# Fitting a minibinder to the mixed surface of TrmO

A surface that mixes greasy and charged groups poses a double problem: a binder must cover the nonpolar parts without stranding polar groups that give up their water. This site on the tRNA methyltransferase TrmO was such a surface, with aromatic side chains among acids, arginines and exposed backbone.

Target sequence: MELRTIGFIRSPFGKPEDAPSQGKRSKARGKVELLDPYAEGLKGLKPGQYIYLLYFCHRAERDALFSEKRGKGVFATRSPHRPNPIAIDLVRIIAITGSCLEVEGIDAVDGSPLLDIKPFVRDIDCA

Starting minibinder, 64 residues: GLPFSREQIRALKTAEDADRFYMEMLDYLRRNRGSLSSAEKRELVRLMEEVLDAQYVLRRRERQ

Computed backbone of the complex, before any changes:
């Protein structure tokens, strides 16, 4: 099974310790820079819309099933340290320019590889 | 061609060096996005993914 890097996150956070804690709401602005062939996938997205960024935590430990910091199994947390260190971040689209999204709510370190984008759908995502 | 090679990836000694190399490659992509061909961009991203794989291996060794 092979996942593809579709872009990169540009953020003000140079190191993991500079980034907001996973699971906390961020107000930081950043950019989603898509690679050329994936820009067509942005059709239908609009400023003001909420989306999830699914990105790879490329500095994470991958053999943890328990988060010592949180006192829980990793699947009960949003810890980046997990078998597949895929993070999910809810952001709001500020602007779309070609293959680039400007967003609010970035919690990723700069250069995090982007794996996917999904829209927030209230009737599905809110229990 | 690209100023990066798999020989350079194989020469990485620490996870921190891999981090630095990854960010150098990303900075290169960002500065040269308009002048790189689609094939060059794809190859650069493949090399960057290989650096992330190397970084993971190095980080595991550093924990032992």
């Amino acid at each position: 099974m092979e996942l593809r890097t579709i872009g990169f996150i540009r953020s003000p956070f140079g190191k993991p310790e500079d980034a907001p804690s996973q699971g906390k709401r961020s107000k930081a602005r950043g950019k989603v820079e898509l690679l050329d062939p994936y820009a067509e996938g942005l059709k239908g997205l609009k400023p003001g819309q909420y989306i999830y960024l699914l990105y790879f935590c490329h500095r994470a430990e991958r053999d943890a099933l328990f988060s010592e910091k949180r006192g829980k199994g990793v699947f009960a947390t949003r810890s980046p340290h997990r078998p597949n260190p895929i993070a999910i971040d809810l952001v709001r689209i500020i602007a779309i320019t070609g293959s680039c999204l400007e967003v609010e709510g970035i919690d990723a370190v700069d250069g995090s590889p982007l794996l996917d984008i999904k829209p927030f759908v209230r009737d599905i995502d809110c229990a | 061609g690209l100023p990066f090679s798999r020989e350079q990836i194989r020469a990485l000694k620490t996870a921190e060096d891999a981090d630095r190399f990854y960010m150098e490659m990303l900075d290169y992509l960002r500065r040269n996005r308009g002048s790189l061909s689609s094939a060059e961009k794809r190859e650069l991203v493949r090399l960057m993914e290989e650096v992330l794989d190397a970084q993971y291996v190095l980080r595991r060794r550093e924990r032992q």

The binder's second and third helices lay across the site. Each trial applied one or two substitutions to the running best, initially the starting design. All structures and binding effects described here were computed, not measured.

## Trial 1: M48L

Binder Met48, in helix 3, rested against target Phe8. The M48L variant's affinity was estimated to be close to that of the running best. Leucine kept the ring contact, so either nonpolar side chain apparently served. Methionine stayed.

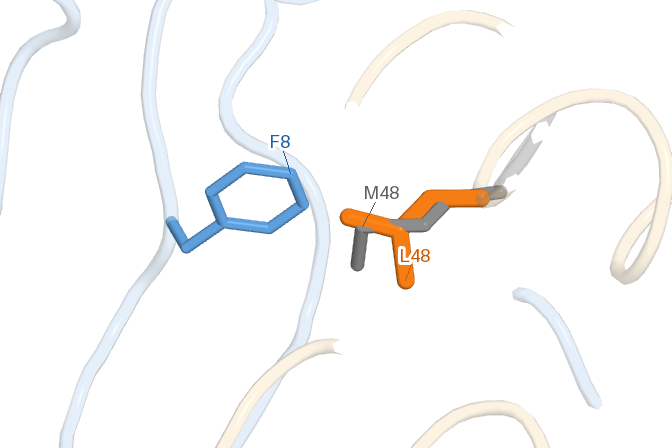
M48L beside target Phe8, with the old side chain in gray, the new one in orange and target residues in blue. Throughout, dashed lines are the polar contacts of just the one model drawn; some don't hold up in repeat predictions, and the text doesn't count them.

## Trial 2: Y56R

Binder Tyr56, further along helix 3, leaned on target Arg62. Predicted binding after Y56R was essentially unchanged. The new arginine put a positive charge near that of target Arg62, perhaps tolerated because water could screen the pair. Tyrosine was retained.

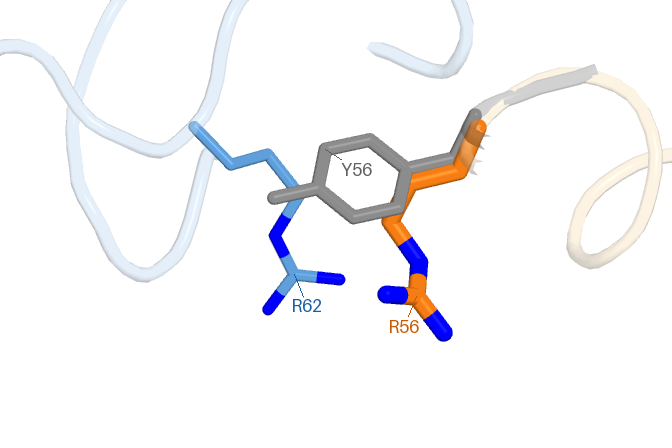
Y56R and target Arg62.

## Trial 3: L26Y and V45K

Binder Leu26, in helix 2, touched target Phe8 and Gly111, while binder Val45, in helix 3, touched target Thr5, Phe8 and Leu35. The sequence containing L26Y and V45K was predicted to bind far more loosely and was discarded.

Tyr26 added a hydrogen bond to target Asp110, but binder Arg30 lost its salt bridges to target Glu33 and Asp110 and its hydrogen bond to the target's Ile9 backbone. Lys45 no longer reached target Phe8. Either the disrupted polar network or a charge beside the greasy patch could have been responsible.

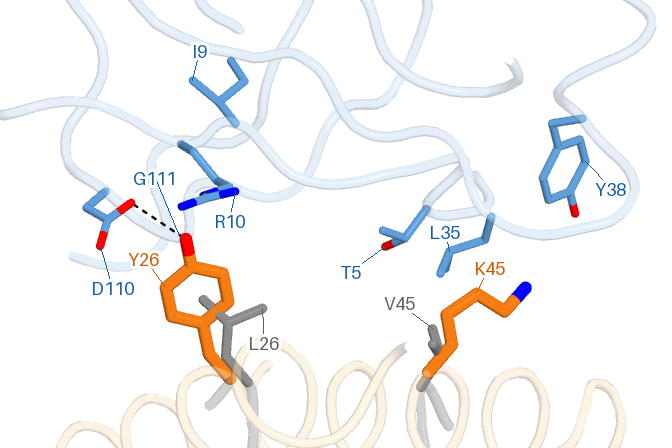
L26Y and V45K among target Thr5, Ile9, Arg10, Leu35, Asp110 and Gly111.

## Trial 4: Y22I and L52M

Binder Tyr22, in helix 2, hydrogen-bonded to the backbone of target Gly111, and binder Leu52, in helix 3, lay against target Phe56 and His58. With Y22I and L52M, estimated affinity fell far below that of the running best, and neither was kept. The complex could not be modelled reliably. Isoleucine lacks tyrosine's hydroxyl and methionine is floppier than leucine, but their effects could not be separated.

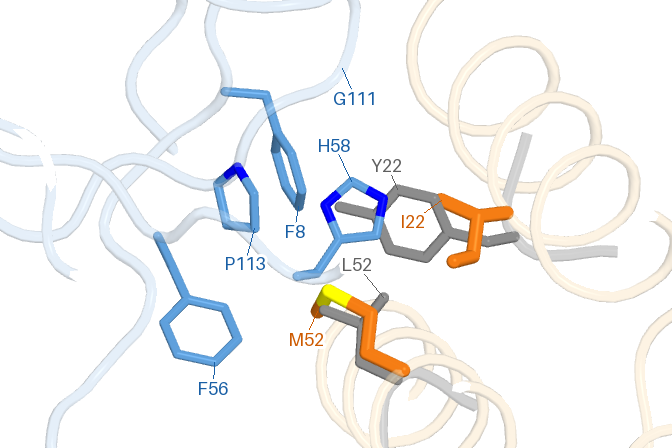
Y22I and L52M near target Phe8, Phe56, His58, Gly111 and Pro113.

## Trial 5: L29V and R59N

Binder Leu29, in helix 2, touched target Phe8, and binder Arg59, late in helix 3, lay alongside the target's own Arg59. After L29V and R59N, predicted binding was reduced, so the pair was dropped. Val29 had no consistent partner, and Asn59 only grazed target Arg59. Both side chains were shorter, suggesting lost reach at one or both positions.

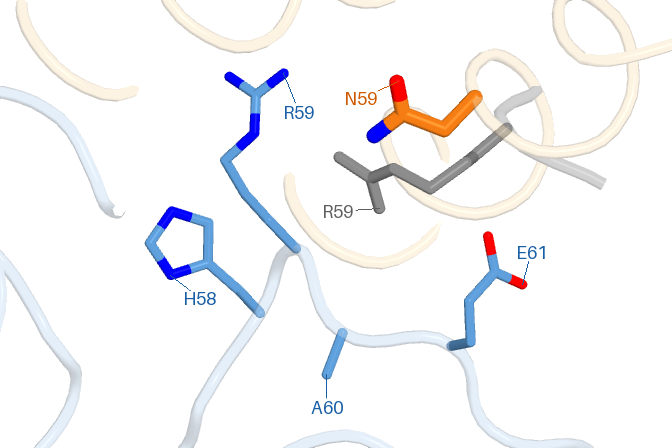
R59N by target His58, Arg59, Ala60 and Glu61.

## Trial 6: Q55M

Binder Gln55, in helix 3, only brushed target His58 and Arg59. The sequence containing Q55M was predicted to bind about as tightly as before and was not adopted. Methionine also made only glancing contact, with target His58, so it seemed to bury little extra surface.

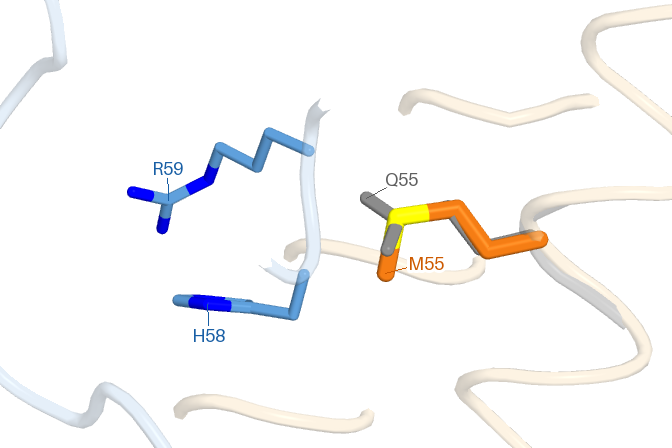
Q55M near target His58 and Arg59.

## Trial 7: R59H

R59H alone replaced the binder arginine lying along target Arg59. The variant's estimated affinity was close to that of the running best, which stayed in place. Histidine merely skimmed target Glu61, implying that the original contact was worth little. By inference, L29V became the likelier cause of the loss in trial 5.

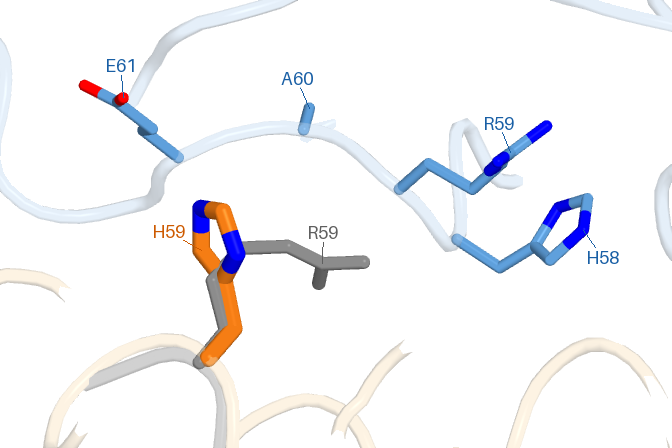
R59H by target His58, Arg59, Ala60 and Glu61.

## Trial 8: L52T and R59E

L52T replaced the binder leucine against target Phe56 and His58, and R59E reversed the binder's charge beside target Arg59. Predicted binding was reduced, and both were rejected.

Thr52 kept target His58 and made a backbone hydrogen bond to target Arg62, but lost target Phe56. Glu59 formed no salt bridge. Elsewhere, binder Arg30 and Glu49 lost polar contacts. Since position 59 had tolerated histidine, poorer packing at 52 was a plausible, unproven cause.

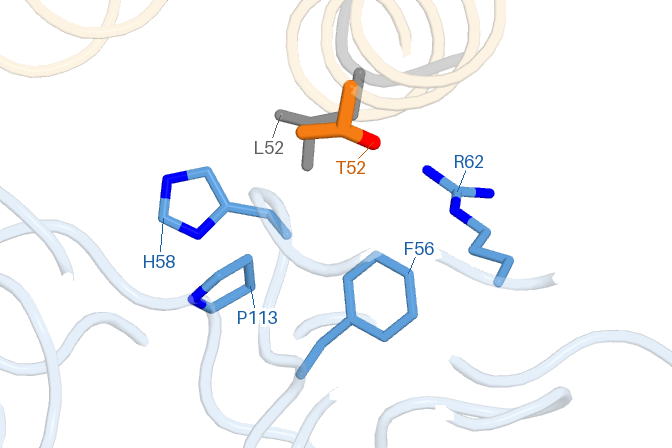
L52T with target Phe56, His58, Arg62 and Pro113.

## Trial 9: D19Y

Binder Asp19, in helix 2, formed a salt bridge with target Arg59. The sequence containing D19Y was modelled as binding with about the same tightness. The ring settled against target His58 and Arg59, apparently trading charge pairing for packing of similar value. Aspartate remained.

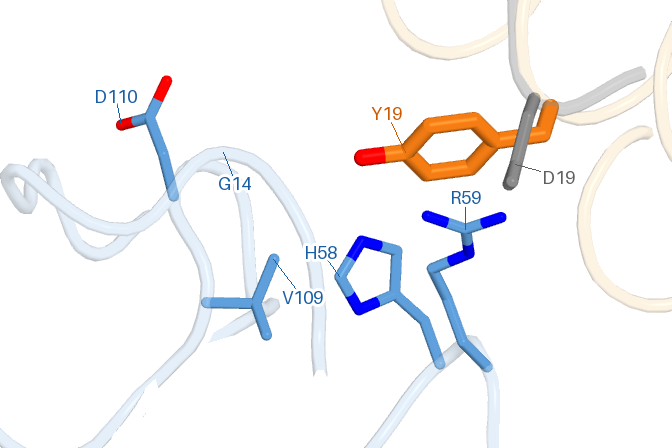
D19Y near target His58, Arg59, Val109 and Asp110.

## Trial 10: L26A

L26A cut the binder leucine touching target Phe8 and Gly111 down to a methyl group. The variant's affinity was estimated to be far lower than that of the running best, and its placement on the target was uncertain. Leucine, which stayed, probably filled a space that alanine could not.

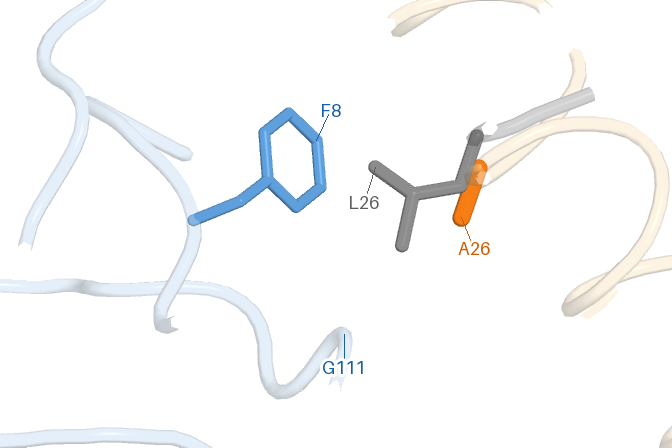
L26A with target Phe8 and Gly111.

## Trial 11: L26S

L26S put a small polar side chain at the same binder position, facing target Phe8 and Gly111. Predicted binding was sharply reduced, again with no dependable model of the complex. A hydroxyl apparently could not compensate for the missing nonpolar bulk, and leucine was kept.

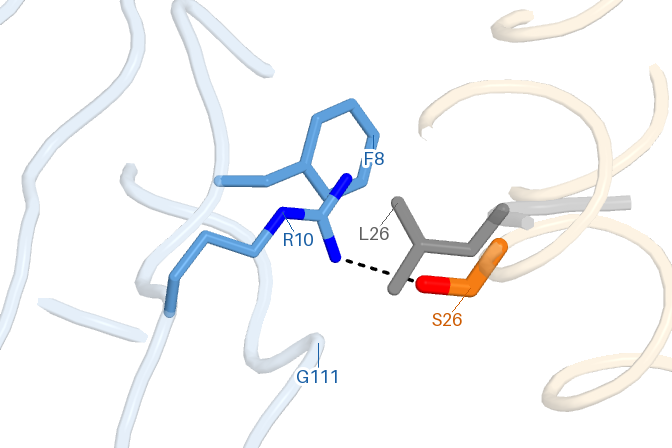
L26S with target Phe8, Arg10 and Gly111.

## Trial 12: R30W and Q55F

Binder Arg30, in helix 2, paired with target Glu33 and Asp110, hydrogen-bonded to the target's Ile9 backbone and lay against the like-charged target Arg10. Binder Gln55 brushed target His58 and Arg59. The sequence containing R30W and Q55F was predicted to bind more loosely and was set aside.

Trp30 lay against target Arg10, Lys31 and Glu33 without arginine's polar bonds, while Phe55 met target Arg59. Losing that network seemed the likelier cause, though neither substitution was tested alone.

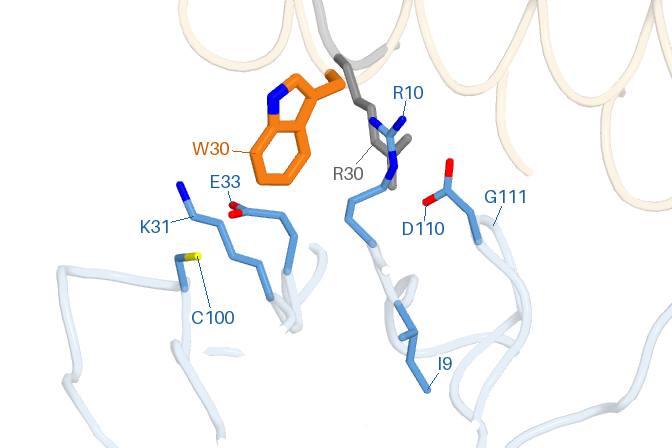
R30W among target Ile9, Arg10, Lys31, Glu33 and Asp110.

## Trial 13: L26Y and S38E

L26Y again replaced the binder leucine on target Phe8 and Gly111, now with S38E in helix 3, where serine grazed target Asp36. Estimated affinity was lower than that of the running best, and neither was carried forward.

Glu38 placed a negative charge against target Asp36. Tyr26 again bonded to target Asp110, and binder Arg30 lost the same bonds as in trial 3. The repetition suggested that tyrosine displaced its neighbor, although repulsion at 38 may also have contributed.

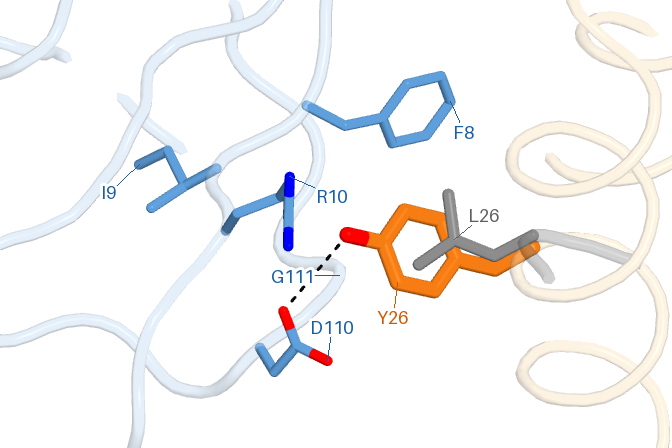
L26Y among target Phe8, Ile9, Arg10, Asp110 and Gly111.

## Trial 14: K41I and R59K

Binder Lys41, in helix 3, formed a salt bridge with target Asp36, and binder Arg59 flanked target Arg59. Predicted binding after K41I and R59K was about unchanged, leaving the running best in place. Ile41 only skimmed target Leu35, while Lys59 hydrogen-bonded to the backbone of target Arg59. The salt bridge was either dispensable or offset by that new bond.

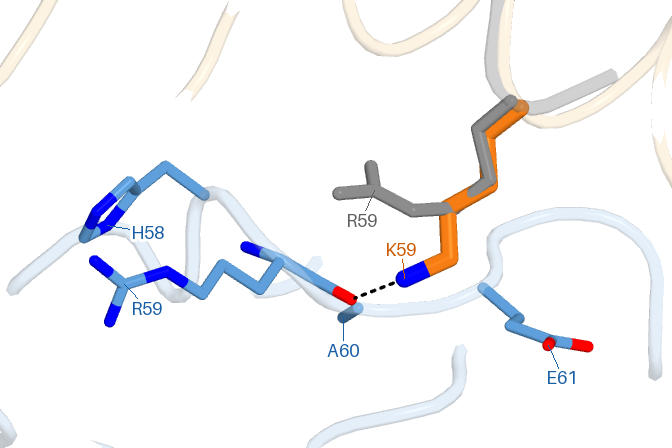
R59K by target His58, Arg59, Ala60 and Glu61.

## Trial 15: K41S and E49Y

K41S removed the binder lysine paired with target Asp36. E49Y replaced a helix 3 glutamate that hydrogen-bonded to both the side chain and backbone of target Thr5. This sequence was predicted to bind more loosely and was dropped.

Ser41 found no lasting partner. Tyr49 reached target Phe56 and Pro113 and still bonded to target Thr5, though not to its backbone. Given trial 14, that lost backbone bond may have mattered more than the salt bridge.

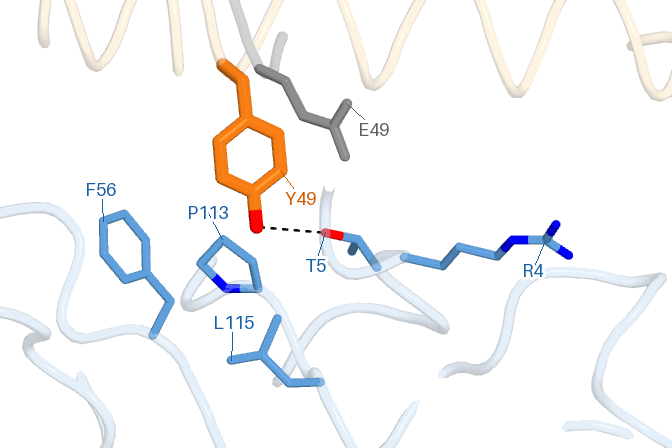
E49Y among target Arg4, Thr5, Phe56, Pro113 and Leu115.

## Trial 16: K41Q and Q55F

K41Q replaced the binder lysine paired with target Asp36, and Q55F the glutamine brushing target His58 and Arg59. The variant's affinity was estimated to be higher, and it became the running best.

Gln41 hydrogen-bonded to both the side chain and backbone of target Asp36, and Phe55 rested on target Arg59. Binder Ser38 and Arg42 gained contact with target Pro37, and binder Tyr56 with target Phe56. An amide suits exposed backbone, and an aromatic ring suits arginine's flat, charged end, so either substitution or both may have helped.

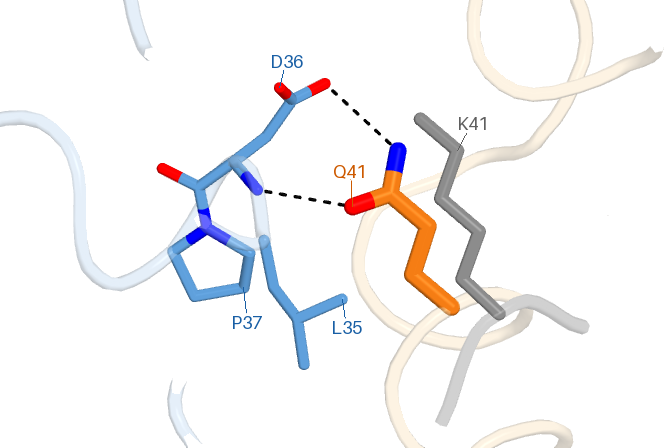
K41Q with target Leu35, Asp36 and Pro37.

## Trial 17: S38G and Y56H

In the updated design, binder Ser38 touched target Pro37. Binder Tyr56 contacted target Phe56 and Arg62 and hydrogen-bonded to the target's His58 and Ala60 backbone. Predicted binding after S38G and Y56H was about unchanged, so neither was adopted. Gly38 only grazed the proline, while His56 kept the links to target His58 and Arg62. The lost contacts apparently counted for little.

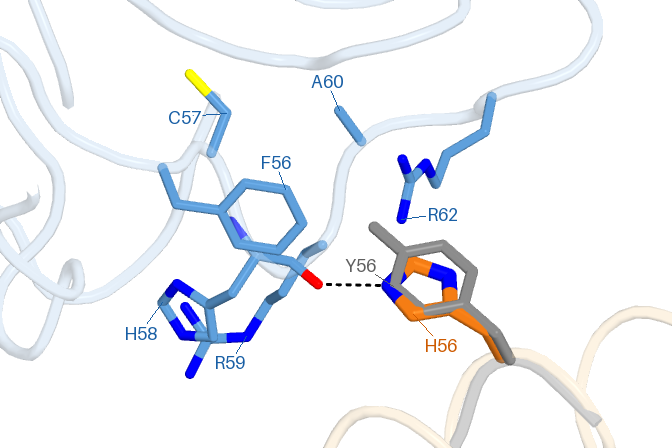
Y56H near target Phe56, His58, Ala60 and Arg62.

## Trial 18: L29F

Binder Leu29 touched target Phe8. The sequence containing L29F was predicted to bind more tightly and became the running best. Phenylalanine kept that contact and extended to target Leu35, while binder Arg33 lost a hydrogen bond to target Ser99. The larger ring probably covered the nonpolar patch more fully, consistent with the shorter valine losing touch in trial 5.

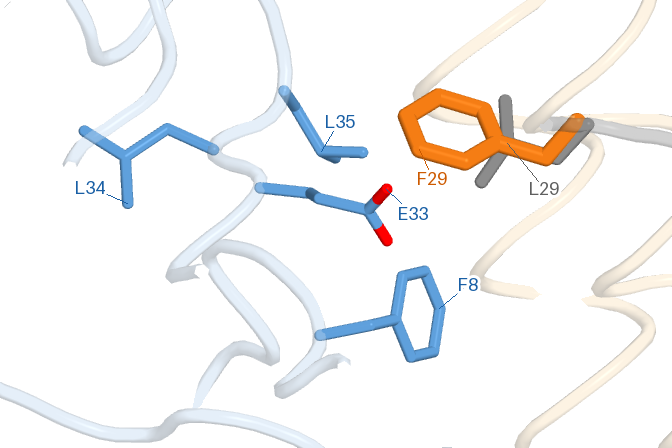
L29F with target Phe8, Glu33, Leu34 and Leu35.

## What the target wants from a binder

The best design carried L29F, K41Q and Q55F. It was predicted to bind far better than the start, with a confidently modelled interface.

Final sequence: GLPFSREQIRALKTAEDADRFYMEMLDYFRRNRGSLSSAEQRELVRLMEEVLDAFYVLRRRERQ

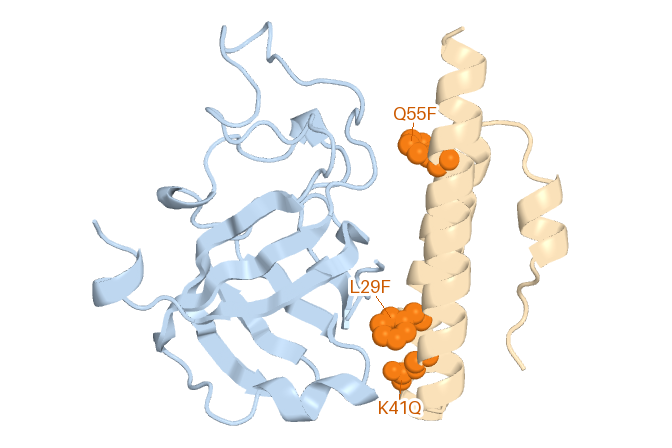
The final complex, with the target in pale blue, the binder in pale orange and side chains that differ from the start as orange spheres.

The predictions favor a fitted nonpolar cluster around target Phe8 and Leu35. The clearest evidence supports leucine at binder position 26 and phenylalanine at 29, accompanied by Val45 and either methionine or leucine at 48.

Around that cluster, they favor polar groups that reach the target's backbone: binder Tyr22 to target Gly111, Arg30 to target Ile9 and the neighboring acids, Gln41 to target Asp36, and Glu49 to target Thr5. Binder Leu52 and Phe55 supply packing against target Phe56, His58 and Arg59. These preferences are less certain because they came from paired substitutions. Binder positions 19, 56 and 59 tolerated alternatives.

The predictions argue most firmly against small residues at binder position 26. More tentatively, they discourage tyrosine there, a shorter side chain at 29, lysine at 45, an acid facing target Asp36, and any new contact gained at the expense of binder Arg30's polar network.